The target is the 4'-phosphopantetheinyl transferase of Janthinobacterium.

Target sequence: MLVIGIAAVPPRLEARLRIRAATREAVAQWLALDIETISVESTPGAPPRLLFPGGVAGLSFSHGEGISLAAIGLHGAVGIDVMRVQDIADWFHLARDYLGPQVAEALSACPDAQRPLALALAWTAREAALKCAGRQLAEWDARPIDCHLQPLSLPAPYVATLAS

Starting minibinder: QKFGNMVTIFYKDKKGKDMAVYSEVDENGIYHLYAKDLETGERKVVFKSKDFKEIMAAAIKVSQE

The predicted pose of the binder on its target:
């Protein structure tokens, strides 16, 4: 497993190009490959994959304001999601509609000062899990996702979750 | 950013501590590779080189040990 991050600046297209280039460079060093033999496969509606001589790796990208992350898994599918911790006024409807009733209830019981962090952790966990399962973000349904979730320690104001 | 594409690698060390490894360049053009404990904020230099390819190789090695 390799997890990398770079500083990101607008526009989003430039941030996407930079994290892909950094990923190819890091994997070339990691696996001792010629960078020209490494490609990012992107298909609309499907998770990206990393193609190289000797295999295919699971790949996931996430962009927050000011940062881009990549996760590369040689074992198979991965998901990663990063966001800034923010006080979101409509947190209840967001949680109910996208994170499910149990998370929405837990956030309702959460002290006000701690809720923005708790929401960001729950959101990044859900997004990373969906990406790992090859599912797109949609309103909540109760279908289980079989993956391991791991918070990443990032400096404030960021939180991130890795799913594998 | 003026320093180009500076890559940070996030990893867990052998003790399970959350770590980051990244480089900074000094006034003489020498890259210093730092390993940082993300909980405490403490960091130390683990490698130095003028060659950025050597820095990336060392960063990956540190992250995989």
């Amino acid at each position: 497993m390799l997890v990398i991050g770079i500083a990101a600046v607008p526009p989003r297209l430039e941030a996407r190009l930079r994290i892909r280039a950094a990923t190819r460079e890091a994997v070339a060093q990691w696996l001792a490959l010629d960078i020209e033999t490494i490609s990012v496969e992107s298909t609309p509606g499907a998770p990206p994959r990393l193609l190289f001589p000797g295999g295919v790796a699971g790949l996931s990208f996430s962009h927050g304001e000011g940062i881009s992350l990549a996760a590369i898994g040689l074992h198979g599918a991965v998901g990663i999601d990063v966001m800034r911790v923010q006080d979101i006024a409509d947190w209840f409807h967001l949680a109910r509609d996208y994170l499910g009733p149990q998370v929405a209830e837990a956030l309702s019981a959460c002290p006000d000062a701690q809720r923005p962090l708790a929401l960001a952790l729950a959101w990044t966990a859900r997004e990373a899990a969906l990406k790992c399962a090859g599912r797109q973000l949609a309103e909540w349904d109760a279908r289980p996702i079989d993956c391991h979730l791991q918070p990443l320690s990032l400096p404030a104001p960021y939180v991130a979750t890795l799913a594998s | 950013q003026k320093f180009g594409n500076m890559v940070t690698i996030f990893y867990k060390d052998k003790k399970g501590k959350d770590m980051a490894v990244y480089s900074e360049v000094d006034e003489n053009g020498i890259y210093h590779l730092y390993a940082k404990d993300l909980e405490t904020g403490e960091r130390k230099v683990v490698f130095k080189s003028k060659d950025f390819k050597e820095i990336m190789a060392a960063a990956i090695k540190v992250s995989q040990e």

All structures and binding effects here are a prediction model's best guesses, and none has been measured.

## Step 1: V7N and I9S

Compared with the start, the binder carrying V7N and I9S shows a large loss of predicted affinity. Originally, loop residue V7 rests against target I4 and I6, and I9, in the first strand, against target L2. The variant cannot be placed reliably, probably because polar side chains suit these greasy partners poorly.

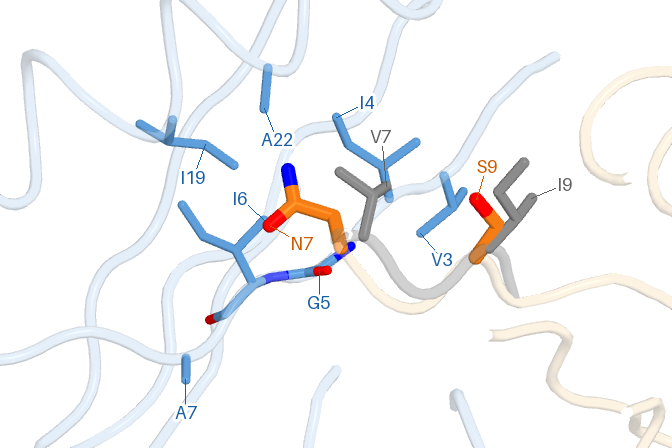
V7N and I9S overlaid on the earlier pose, with old side chains gray, new ones orange, and target residues including I4 and I6 blue. Each close-up shows one of several predicted models, with close polar atoms joined by dashes; the description keeps to bonds found in a majority of the models.

## Step 2: F10Y and A57K

With F10Y and A57K, predicted affinity holds steady. Tyrosine keeps the strand's backbone hydrogen bond to target V3 and covers V3, I4 and L154, as phenylalanine does. Helix position 57 only grazes target Q29 either way. The start remains the current lead.

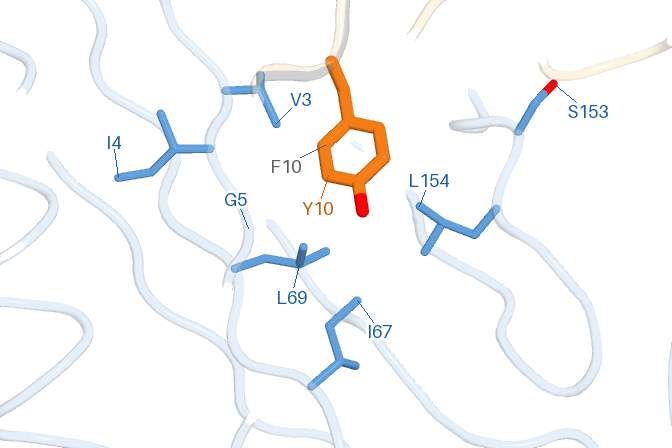
F10Y beside target V3, I4 and L154.

## Step 3: K12M and Q64F

K12M with Q64F is classed as strongly affinity-reducing in the model. Strand position 12 loses target Q150. At the helix end, Q64 bonds to the target's M1 backbone and touches W30, whereas F64 meets target I67 and Y158 in a different pose. Losing a polar anchor may contribute.

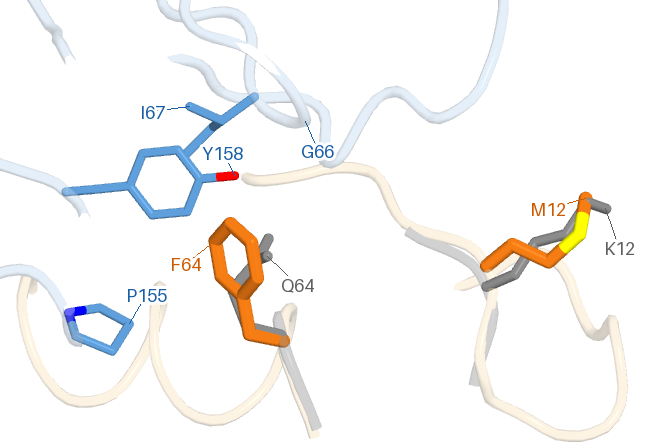
Q64F and K12M, with the old binder overlaid on the new pose and target I67 and Y158 drawn.

## Step 4: G4T and F52R

G4T and F52R produce tighter predicted binding than the current lead. Loop position 4 has no stable contact before or after. In the helix, the idle F52 becomes an arginine that forms a salt bridge with target E25, which binder M56 now also touches. The charge pair is the likelier cause, though it is not tested alone. Both mutations carry forward.

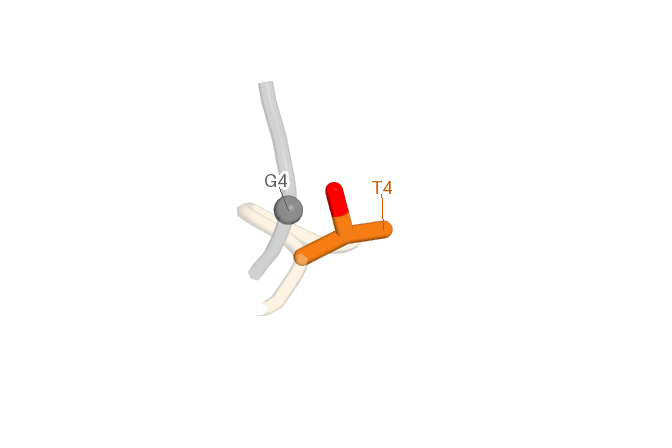
G4T, with no target residue near enough to draw.

## Step 5: I9N and F10M

The I9N and F10M variant's computed affinity falls sharply, and no trustworthy pose emerges. In the current lead, these strand neighbours cover target L2, V3, I4 and L154. Adding a polar amide while removing a ring plausibly undermines that hydrophobic seam.

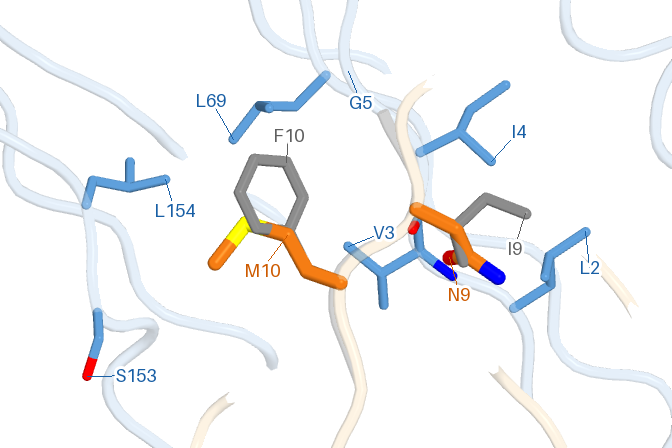
F10M and I9N overlaid on the earlier pose, near target L2, V3 and L154.

## Step 6: V7I and Q64M

Against the current lead, V7I with Q64M shows no real change in predicted affinity. I7 keeps target I4 and trades I6 for A22. M64 gives up the hydrogen bond to target M1 but keeps W30 and adds L2. These exchanges may roughly cancel, and neither mutation is kept.

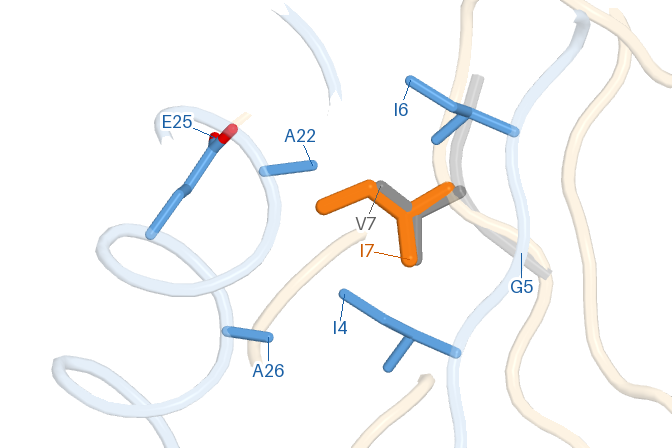
V7I among target I4, I6 and A22.

## Step 7: F10Q and I60L

For F10Q with I60L, modelled affinity declines steeply, and the binder's placement becomes uncertain. Helix residue I60 normally sits against target A26, Q29 and W30. Leucine is a conservative replacement, so suspicion falls more on putting polar glutamine in F10's hydrophobic site.

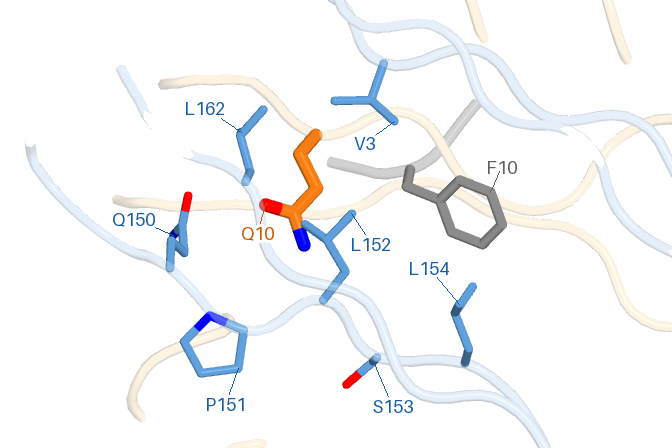
F10Q with target V3, S153 and L154.

## Step 8: F10L and S63P

The prediction classes F10L with S63P as strongly affinity-reducing. L10 holds target V3 but loses I4 and L154. P63 loses serine's light touch on target L2, and neighbouring Q64 lets go of target M1 and W30. Both the smaller strand residue and a helix-distorting proline could be responsible.

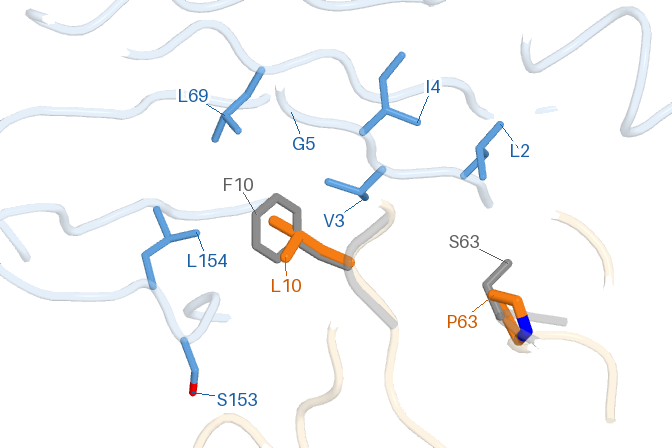
F10L and S63P with target L2, V3, I4 and L154.

## Step 9: T4V and K12E

T4V and K12E produce looser predicted binding. Position 4 still has no lasting contact, while E12 loses lysine's contact with target Q150. That loss or the charge reversal may matter, but T4V cannot be excluded.

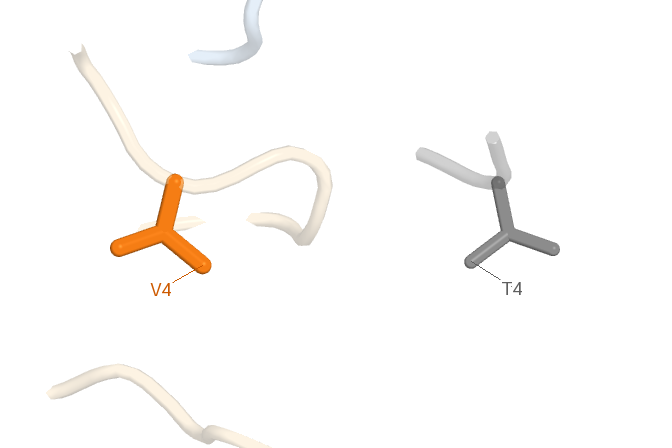
T4V, with the old binder overlaid on the new pose and no target residue in range.

## Step 10: N5Y and A57T

The N5Y and A57T variant's expected affinity is maintained. The loop loses N5's hydrogen bond to target R18, which tyrosine only brushes, while T57 gains one to target Q29. It looks like an even trade, and the step 4 design remains the current lead.

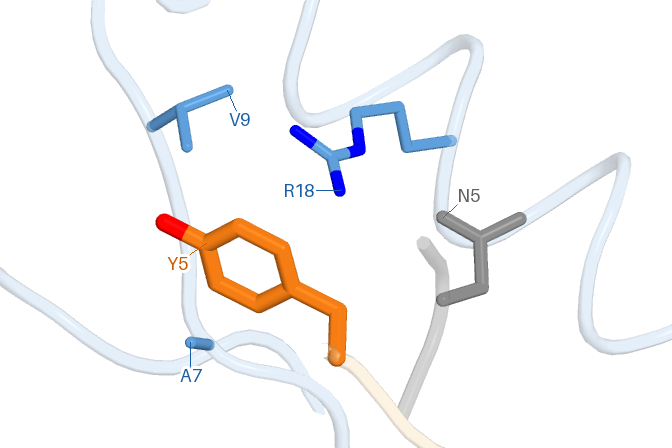
N5Y near target A7 and R18, with the old binder overlaid on the new pose.

## Step 11: V7P and M56L

Compared with the current lead, the binder carrying V7P and M56L gains predicted affinity. P7 keeps target I6 but loses I4, and helix residue L56 keeps target E25 but loses A26 and Q29. Binder Q64 adds a hydrogen bond to target W30. The contacts don't readily explain the gain, though proline might usefully stiffen the loop. Both mutations carry forward.

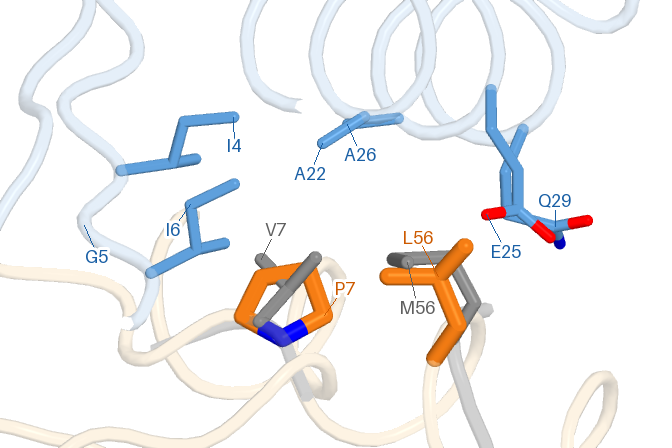
M56L and V7P with target I4, I6, E25 and Q29.

## Step 12: M6L and F10R

With M6L and F10R, computed affinity declines drastically, leaving no dependable pose. Loop residue M6 only skims target G5 and I6, so the likelier problem is a charge introduced against hydrophobic target V3 and L154.

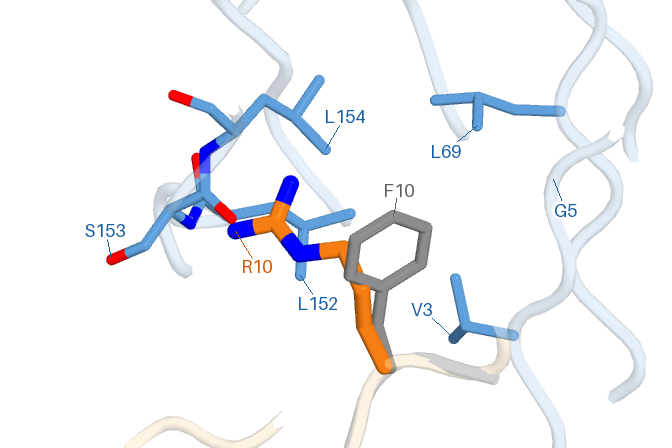
F10R overlaid on the earlier pose, near target V3 and L154.

## Step 13: F10A and A57R

F10A with A57R comes out as affinity-reducing in the model. Alanine retains target V3, backbone bond included, but cannot reach L154. R57 gains a hydrogen bond to target Q29, apparently too little to make up for the ring.

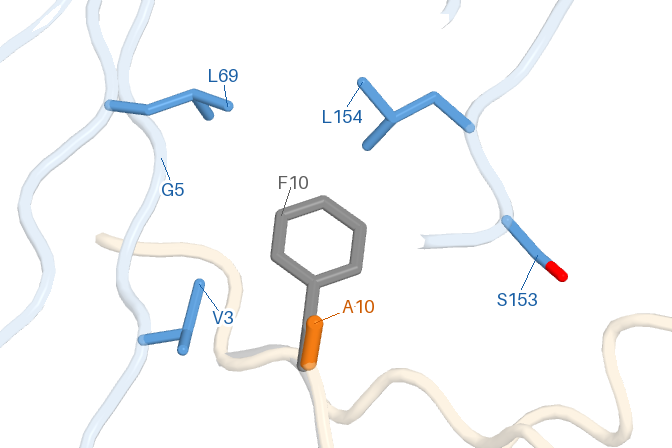
F10A facing target V3, L69 and L154.

## Step 14: M6S and K12R

M6S and K12R produce predicted binding equivalent to the current lead's. S6 stays on the fringe of target G5 and I6, and arginine, long and positive like lysine, preserves the contact with target Q150. Neither is adopted.

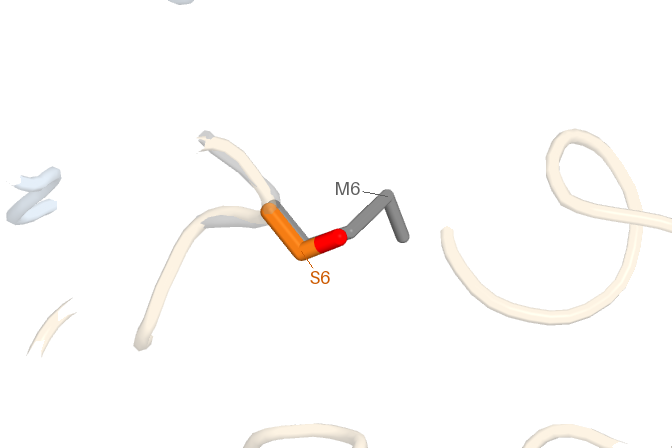
M6S, with no target residue close enough to show.

## Step 15: D18K and I60L

The D18K and I60L variant's modelled affinity is about unchanged, so the current lead stays. In the second strand, position 18 swaps a hydrogen bond to target S153 for one to the P151 backbone. L60 keeps target A26, Q29 and W30 and adds L2. This tolerance points further toward F10Q as the problem in step 7.

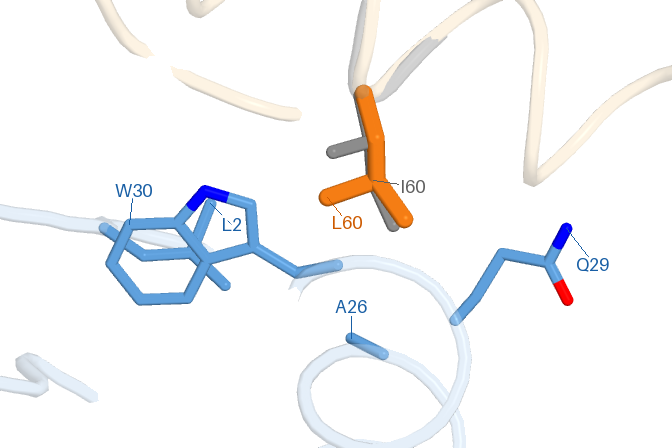
I60L against target L2, A26, Q29 and W30.

## Step 16: K12T and L56I

The binder carrying K12T and L56I shows no appreciable change in predicted affinity. T12 retains only a faint contact with target Q150, while I56, still aliphatic, touches target E25 and adds Q29. A positive charge at position 12 thus seems dispensable. Neither mutation is retained.

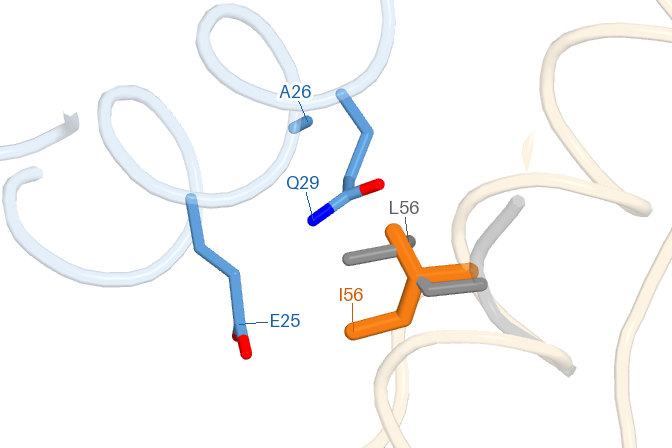
L56I beside target E25, A26 and Q29.

## Step 17: L56H and I60L

For L56H with I60L, expected affinity drops heavily. H56 adds target A26 and Q29, and L60 trades A26 for L2. Farther away, binder F3 loses target P155 and Y158, and binder T4 loses a backbone bond to target A7. Since step 15 tolerates I60L, histidine is the probable cause, perhaps because its polar ring shifts how the binder sits.

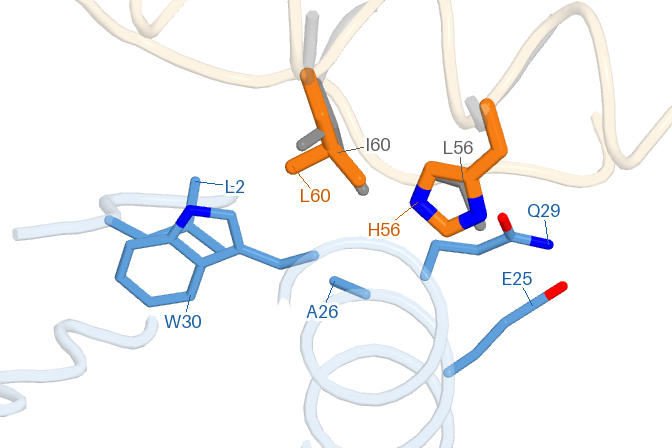
I60L and L56H with target E25, A26, Q29 and W30.

## Step 18: D18L and I60V

D18L with I60V is predicted to be affinity-neutral and is not kept. L18 loses the hydrogen bond to target S153, while binder K12 gains one to target Q150. The smaller V60 still reaches target A26, Q29 and W30, suggesting some latitude in size.

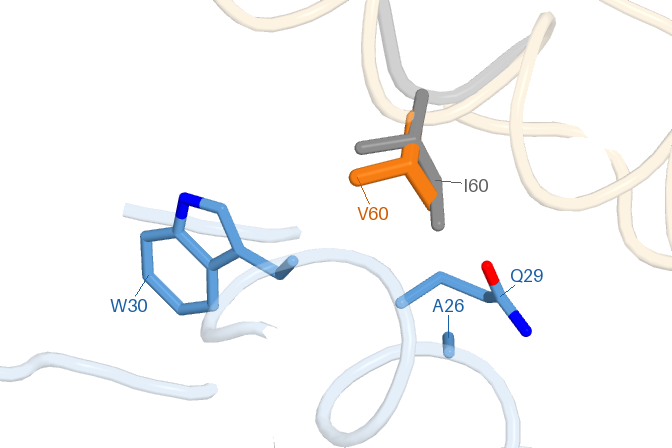
I60V against target A26, Q29 and W30.

## Step 19: Q1M and I9V

Q1M and I9V produce tighter computed binding than the current lead. The N-terminal methionine settles against target P155, a nonpolar ring that glutamine only grazes. V9 eases off target L2, which binder I60 now reaches, while binder F3 gains target I6 and F10 regains target I4. Either mutation could drive this repacking, and both are kept.

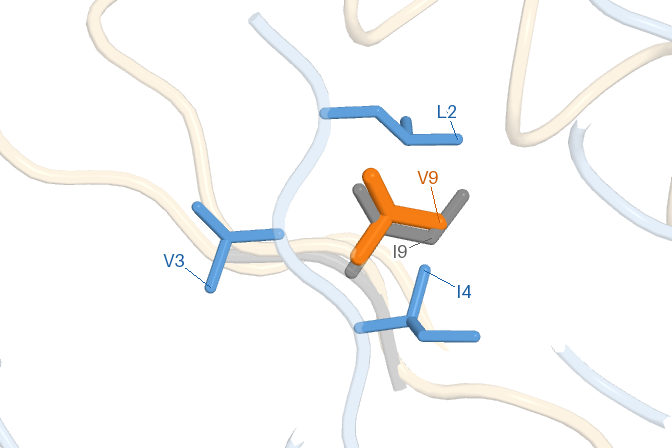
I9V beside target L2, V3 and I4.

## The final design and what the target wants

The best design comes from step 19 and carries Q1M, G4T, V7P, I9V, F52R and M56L. It is predicted to bind far better than the start, with a confidently modelled interface.

Final sequence: MKFTNMPTVFYKDKKGKDMAVYSEVDENGIYHLYAKDLETGERKVVFKSKDRKEILAAAIKVSQE

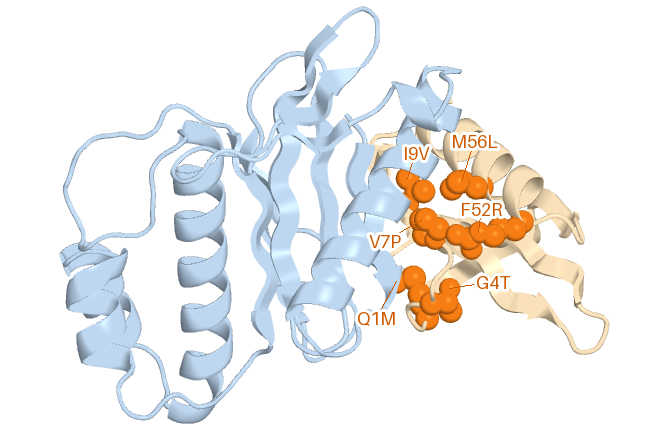
The final complex, with the target pale blue, the binder pale orange and mutated side chains as orange spheres.

The predictions favor a binder that pairs backbone to backbone with the target's N-terminal strand, through binder T4, T8 and F10 to target A7, G5 and V3. Position 10 does best with phenylalanine or tyrosine reaching target L154. Nonpolar residues suit binder positions 1, 3, 7 and 9, with F3 spanning target I6, A7, I67 and P155.

On the binder's helix, they favor arginine at 52 opposite target E25, leucine or isoleucine at 56, an aliphatic residue at 60 against target A26, Q29 and W30, and glutamine or methionine at 64 beside W30. Positions 6, 18 and 57 look more permissive.

Bearing in mind that the mutations come in pairs, the predictions argue against polar residues at 7 and 9, non-aromatic ones at 10, glutamate at 12, histidine at 56, proline at 63 and phenylalanine at 64.